# Designing an antibody against an Anatilimnocola ribosomal subunit interface protein

The binder, an antibody Fv, covers a mostly helical surface of this protein, where acidic side chains lie among hydrophobic patches. All structures and changes in binding described here are computed, not measured.

Target: MLIQVNTDNHIEGKTSLQDWVRNEVDSSLGRFQPQLTRVEVFLSDVNSHKKSEVDKQCTVEARWSGLDPIAVTKNSPTVEEALAAALDSMIITLDSRIEKLRDAKRHSSMGSGGAEI

Starting binder: VH: DVQLQESGPSLVKPSQTLSLTCSVTGDSITILGWSWIRKFPGNRLEYMGYVSDTGSTYYNPSLKSRISITRDTSKNQYYLDLNSVTTEDTATYYCANFSLDYWGQGTLVTVSA VL: DIVLTQSPATLSVTPGNSVSLSCRASQSVLIRLHWYQQKSHESPRLLIKFADTLMSGIPSRFSGSGSGTDFTLSINSVETEDFGMYFCQQHSNYLATFGGGTKLEIK

Numbering runs sequentially along each chain. Each variant is made from, and compared with, the template: the best design so far.

## Variant 1

Problem: State whether heavy-chain p.Leu32Gln with p.Tyr50His is favourable or unfavourable for binding.

Solution: Unfavourable, by prediction, and no reliable pose emerges. In the template, Leu32 of CDR-H1 nestles against target Leu17, Trp20, Val79 and Glu80, while Tyr50 only grazes target Thr78. Polar glutamine may suit that largely hydrophobic patch poorly, but either substitution could be responsible.

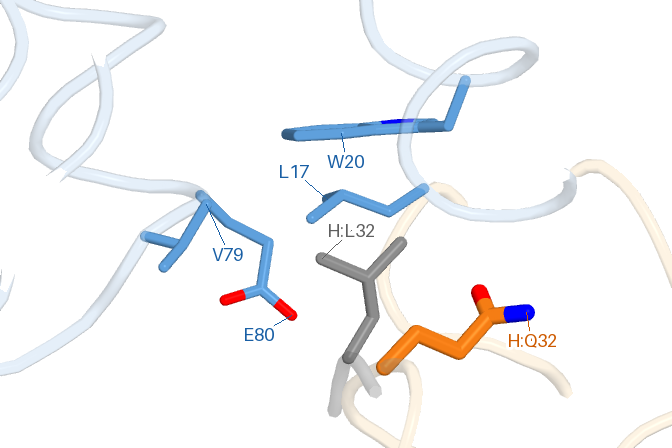
Heavy-chain p.Leu32Gln overlaid on the template's pose, with the old side chain gray, the new one orange, and target Leu17, Trp20, Val79 and Glu80 blue. The close-ups each come from a single predicted structure, whose polar contacts are dashed; the discussion ignores those that don't recur across predictions.

## Variant 2

Problem: Is heavy-chain p.Ser52Tyr bad news for binding?

Solution: Yes, the prediction is bad news. Ser52 in CDR-H2 just brushes target Thr78. With tyrosine the pose becomes uncertain, perhaps because the ring lacks room.

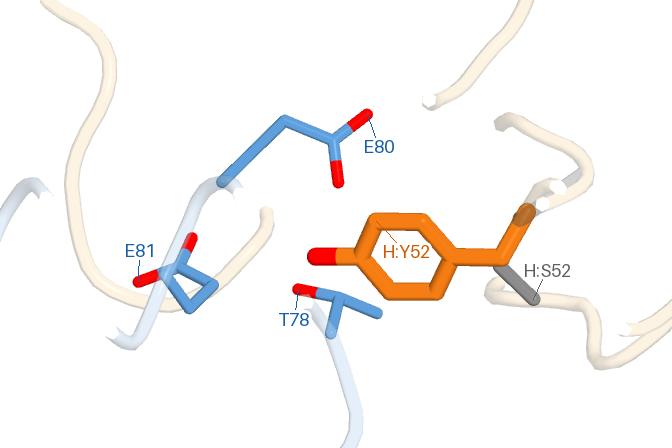
Heavy-chain p.Ser52Tyr overlaid on the template's pose, with target Thr78, Glu80 and Glu81.

## Variant 3

Problem: Is light-chain p.Thr53Ser a good or a bad idea for binding?

Solution: A good idea: predicted affinity rises, and this becomes the template. Both residues rest against target Ser27 from CDR-L2, but serine loses threonine's hydrogen bond to that residue's backbone. The contacts do not explain the gain.

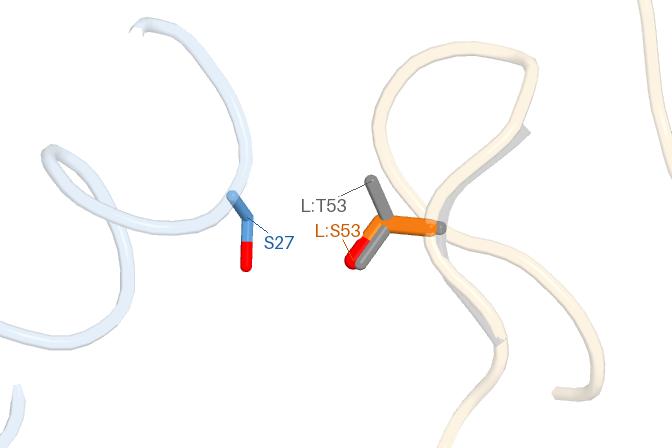
Light-chain p.Thr53Ser beside target Ser27.

## Variant 4

Problem: Is heavy-chain p.Ser99Asn harmful or helpful?

Solution: Very harmful, the prediction suggests. Ser99 in CDR-H3 hydrogen-bonds to target Trp20. Asparagine can also form hydrogen bonds, yet gives no dependable pose, so its extra size may be the difficulty.

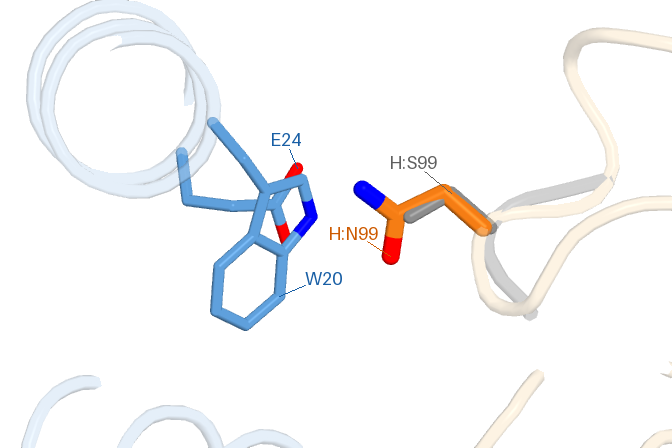
Heavy-chain p.Ser99Asn overlaid on the template's pose, with target Trp20 and Glu24.

## Variant 5

Problem: Does light-chain p.Arg32Asn weaken or strengthen binding?

Solution: It greatly weakens predicted binding, leaving the pose unresolved. Arg32 in CDR-L1 lies against target Ala84, hydrogen-bonds to its backbone and forms a salt bridge with target Asp88. Asparagine presumably lacks both the reach and the charge.

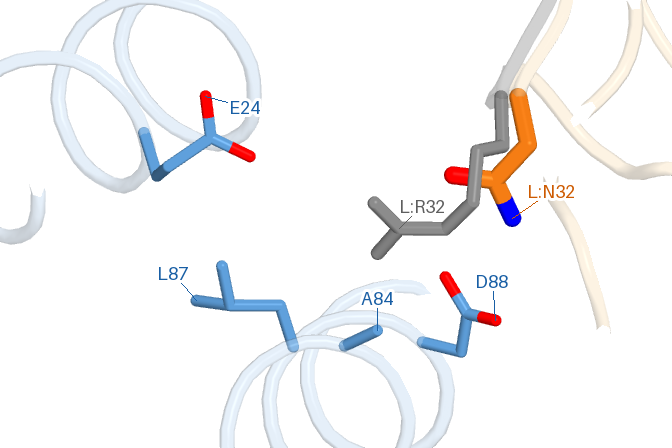
Light-chain p.Arg32Asn overlaid on the template's pose, with target Ala84, Leu87 and Asp88.

## Variant 6

Problem: State whether light-chain p.Arg32Met, p.Phe50Gln and p.Ser53Thr together are favourable or unfavourable.

Solution: Strongly unfavourable for predicted binding, with no trustworthy pose. Methionine is long but cannot replace Arg32's salt bridge. Glutamine removes the Phe50 ring that covers target Glu24, Ser27 and Ser28, and threonine undoes variant 3. Their shares of the loss cannot be separated.

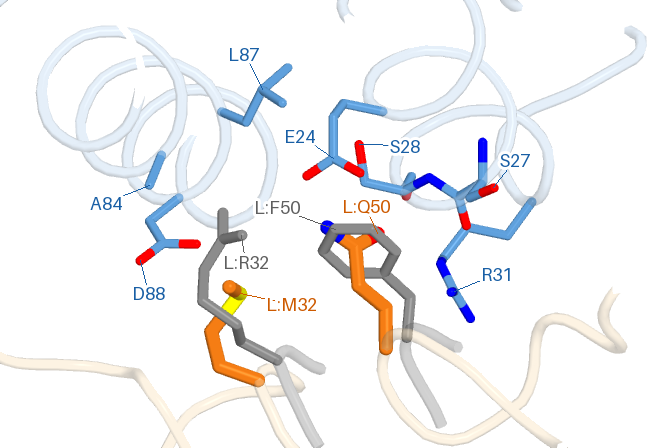
Light-chain p.Arg32Met and p.Phe50Gln overlaid on the template's pose, with target Glu24, Ser27, Ser28, Ala84 and Asp88.

## Variant 7

Problem: Is heavy-chain p.Asp101Ser with light-chain p.His91Asp bad news for binding?

Solution: No, the prediction is good news, and both are carried forward. Neither CDR3 position touches the target consistently, before or after, so the effect is probably indirect. Heavy-chain Tyr50 gains a hydrogen bond to target Glu81, and light-chain Arg32 now also packs against target Asp88. Heavy-chain Tyr58 leaves target Thr78, while heavy-chain Ser99 and light-chain Tyr94 lose hydrogen bonds to target Trp20 and Ser76, respectively.

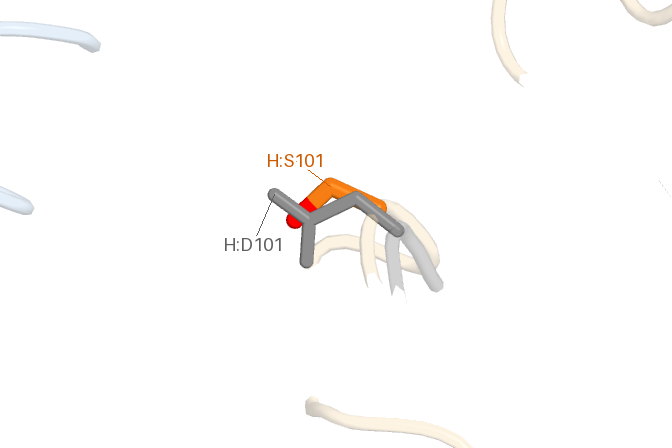
Heavy-chain p.Asp101Ser, with no target residue near enough to draw.

## Variant 8

Problem: On this template, is light-chain p.Arg32Asn a good or a bad idea?

Solution: A bad idea: predicted binding drops sharply, and again no clear pose forms. Arginine's contacts with target Ala84 and Asp88 appear to matter just as they did before.

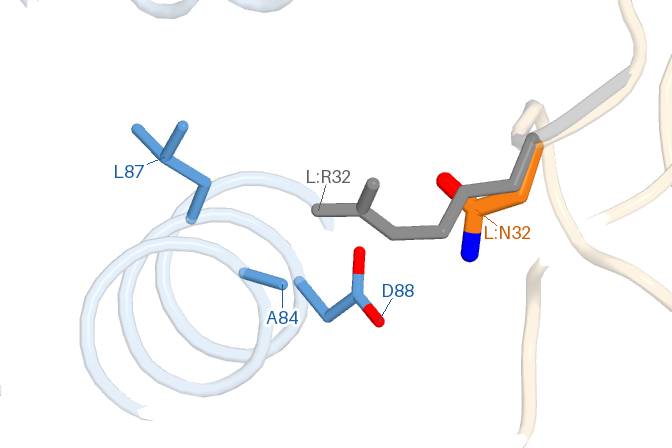
Light-chain p.Arg32Asn overlaid on the template's pose, with target Ala84, Leu87 and Asp88.

## Variant 9

Problem: Are heavy-chain p.Ile31Leu, p.Ser52Ile and p.Asp53Glu together harmful or helpful?

Solution: Very harmful in the model, which finds no convincing pose. In the template, Ile31 fits against target Glu12, Lys14 and Leu17, Ser52 skims target Thr78, and Asp53 pairs with target Lys56 near the like-charged Glu80. Altered branching, added bulk or a longer acid could each disturb this fit.

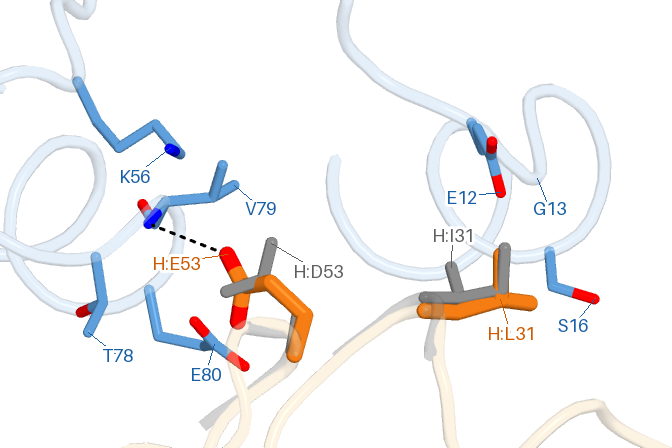
Heavy-chain p.Ile31Leu and p.Asp53Glu, with target Glu12, Lys56 and Glu80.

## Variant 10

Problem: Does heavy-chain p.Phe98Gln with light-chain p.Asp52Ser and p.Leu95Pro weaken or strengthen binding?

Solution: It strengthens predicted binding, and all three enter the template. Gln98 keeps phenylalanine's packing against target Glu80 and adds a hydrogen bond to target Thr78. Ser52 gives up a salt bridge with target Arg31, and position 95 still makes no lasting contact. Heavy-chain Leu32 and Tyr50 gain packing against target Val79 and Glu81, respectively. No single substitution can be credited.

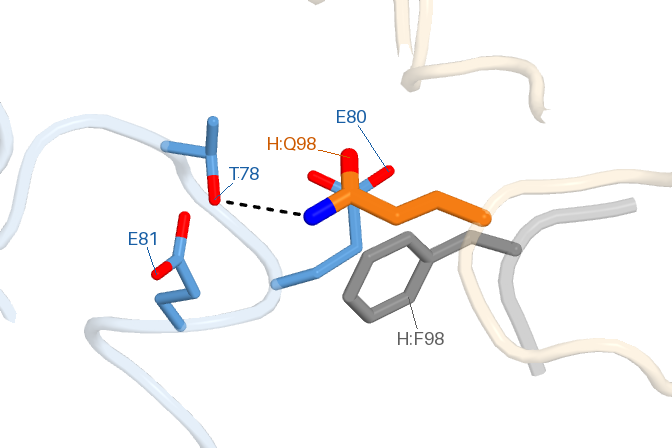
Heavy-chain p.Phe98Gln, with target Thr78, Glu80 and Glu81.

## Variant 11

Problem: State whether heavy-chain p.Tyr50His with light-chain p.Tyr94Thr is favourable or unfavourable.

Solution: Unfavourable, as computed. Both tyrosines lie against target Glu81, and Tyr50 also hydrogen-bonds to it and touches target Thr78. Neither smaller replacement holds a contact, which likely outweighs the new packing of heavy-chain Ser52 against Thr78.

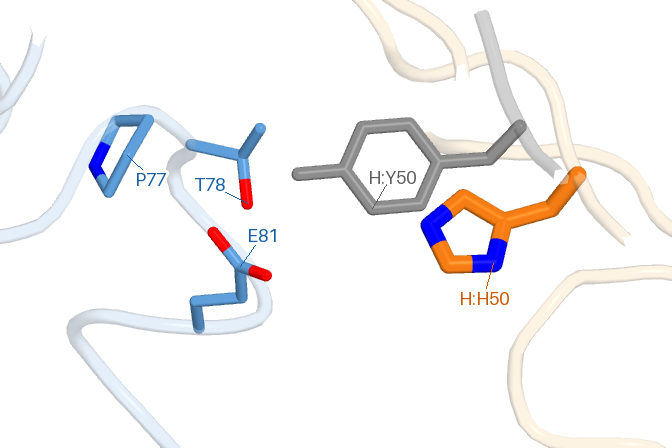
Heavy-chain p.Tyr50His, with target Pro77, Thr78 and Glu81.

## Variant 12

Problem: Is heavy-chain p.Ile31Tyr with light-chain p.Leu30Ala and p.Ser52Asn bad news for binding?

Solution: Yes, very bad news by prediction. Tyr31 keeps target Glu12 but loses Lys14 and Leu17. Ala30 loses leucine's hold on target Asp88, Ile91 and Ile92, and heavy-chain Leu32 and Tyr50 also shed packing. Asn52 gains a hydrogen bond to target Arg31, and heavy-chain Ser52 settles against target Thr78, but these apparently cannot offset the lost hydrophobic contact.

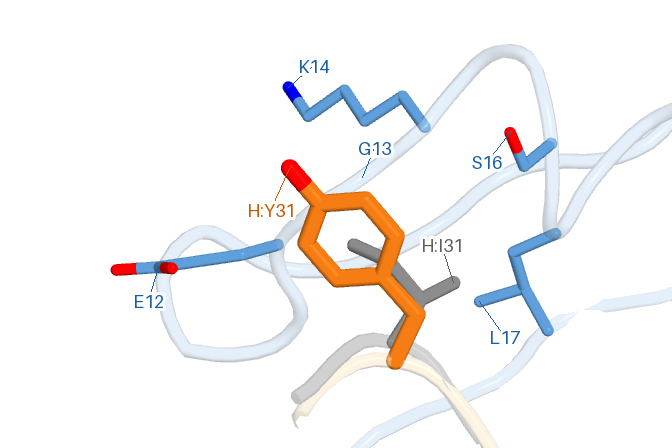
Heavy-chain p.Ile31Tyr, with target Glu12, Lys14 and Leu17.

## Variant 13

Problem: Is light-chain p.Leu30Arg a good or a bad idea?

Solution: A bad idea: modelled binding falls steeply, and the pose is uncertain. Arginine might seem a partner for target Asp88, but Leu30 also covers target Ile91 and Ile92, which probably favour a compact hydrophobic neighbour.

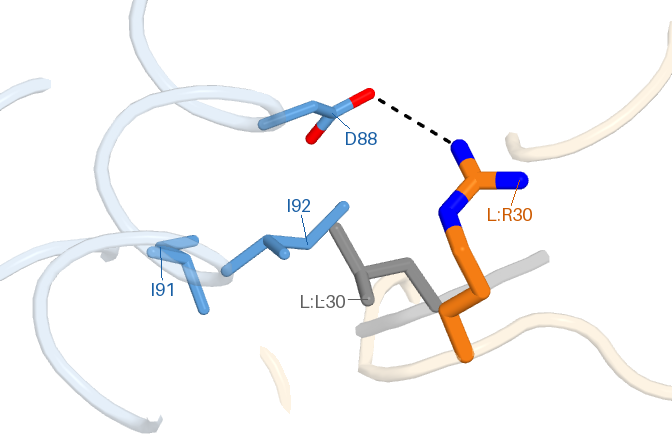
Light-chain p.Leu30Arg, with target Asp88, Ile91 and Ile92.

## Variant 14

Problem: Are heavy-chain p.Tyr50Phe and p.Ser99Asp with light-chain p.Arg32Thr harmful or helpful?

Solution: Predicted to be very harmful, with no settled pose. Phenylalanine lacks the hydroxyl that bonds to target Glu81, aspartate puts a charge where serine grazes target Trp20, and threonine cannot form a salt bridge with target Asp88. Losing Arg32 may be enough, judging from variants 5 and 8.

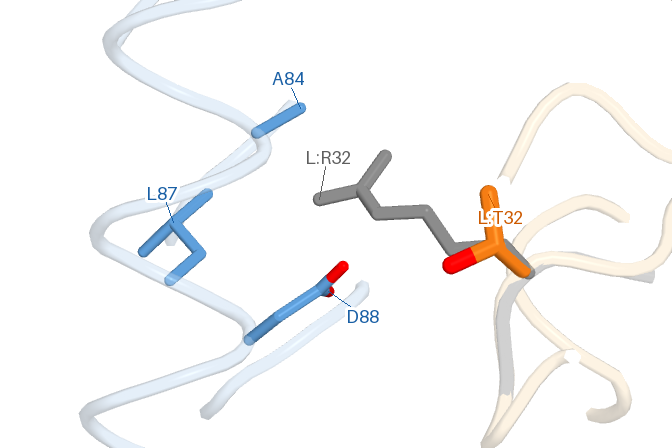
Light-chain p.Arg32Thr overlaid on the template's pose, with target Ala84, Leu87 and Asp88.

## Variant 15

Problem: Does heavy-chain p.Ser56Thr with p.Gln98Phe weaken or strengthen binding?

Solution: Neither; predicted binding is about steady, and the template stays. Position 56 makes no persistent contact either way. Phe98 keeps target Glu80 and trades the hydrogen bond to Thr78 for packing against Glu81. Heavy-chain Leu32 loses target Val79, light-chain Tyr94 loses Glu81, and heavy-chain Asp53 nears the like-charged Glu80. Glutamine alone therefore seems unlikely to explain variant 10.

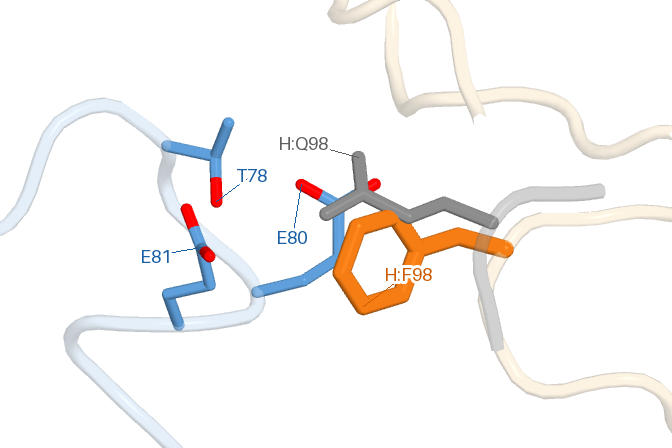
Heavy-chain p.Gln98Phe, with target Thr78, Glu80 and Glu81.

## Variant 16

Problem: State whether heavy-chain p.Ile31Phe with light-chain p.Asp91Ile is favourable or unfavourable.

Solution: Strongly unfavourable by prediction, without a credible pose. A ring may fit poorly where Ile31 meets target Glu12, Lys14 and Leu17. Asp91 has no stable target contact, but replacing it could disturb CDR-L3.

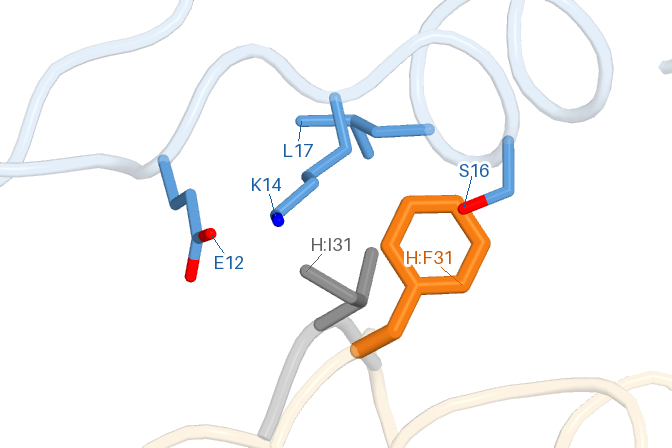
Heavy-chain p.Ile31Phe overlaid on the template's pose, with target Glu12, Lys14 and Leu17.

## What this target wants

Variant 10 is the best design, with a confidently modelled interface and far better predicted binding than the start. It carries heavy-chain p.Phe98Gln and p.Asp101Ser, and light-chain p.Asp52Ser, p.Thr53Ser, p.His91Asp and p.Leu95Pro.

Final binder: VH: DVQLQESGPSLVKPSQTLSLTCSVTGDSITILGWSWIRKFPGNRLEYMGYVSDTGSTYYNPSLKSRISITRDTSKNQYYLDLNSVTTEDTATYYCANQSLSYWGQGTLVTVSA VL: DIVLTQSPATLSVTPGNSVSLSCRASQSVLIRLHWYQQKSHESPRLLIKFASSLMSGIPSRFSGSGSGTDFTLSINSVETEDFGMYFCQQDSNYPATFGGGTKLEIK

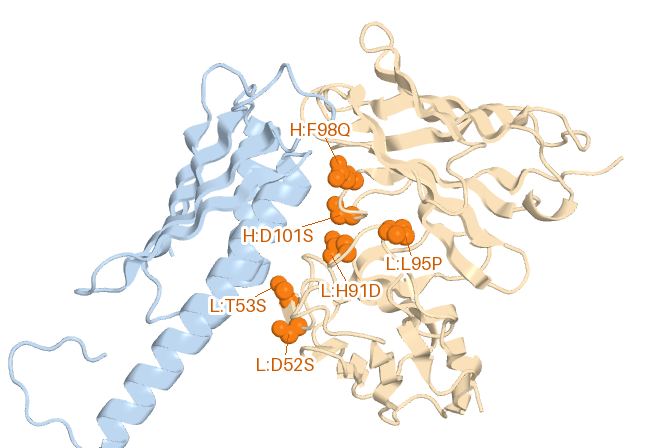
The final complex, with the target pale blue, the binder pale orange and side chains that differ from the start as orange spheres.

The predictions most clearly favour light-chain Arg32, long and positive, against target Ala84 and Asp88, and hydrophobic light-chain Leu30 over target Ile91 and Ile92. Evidence from combined substitutions also supports aliphatic heavy-chain Ile31 and Leu32 around target Leu17, light-chain Phe50 over target Glu24 to Ser28, and heavy-chain Tyr50 and light-chain Tyr94 at target Glu81. Salt bridges from heavy-chain Asp53 to target Lys56 and light-chain Lys49 to target Glu24 persist, though neither is tested alone.

Small serines are favoured at heavy-chain 52 and 99 and light-chain 53, while heavy-chain 98 appears to accept glutamine or phenylalanine. The predictions argue against enlarging those serines, removing the arginine, or putting polar or charged side chains on the hydrophobic patches.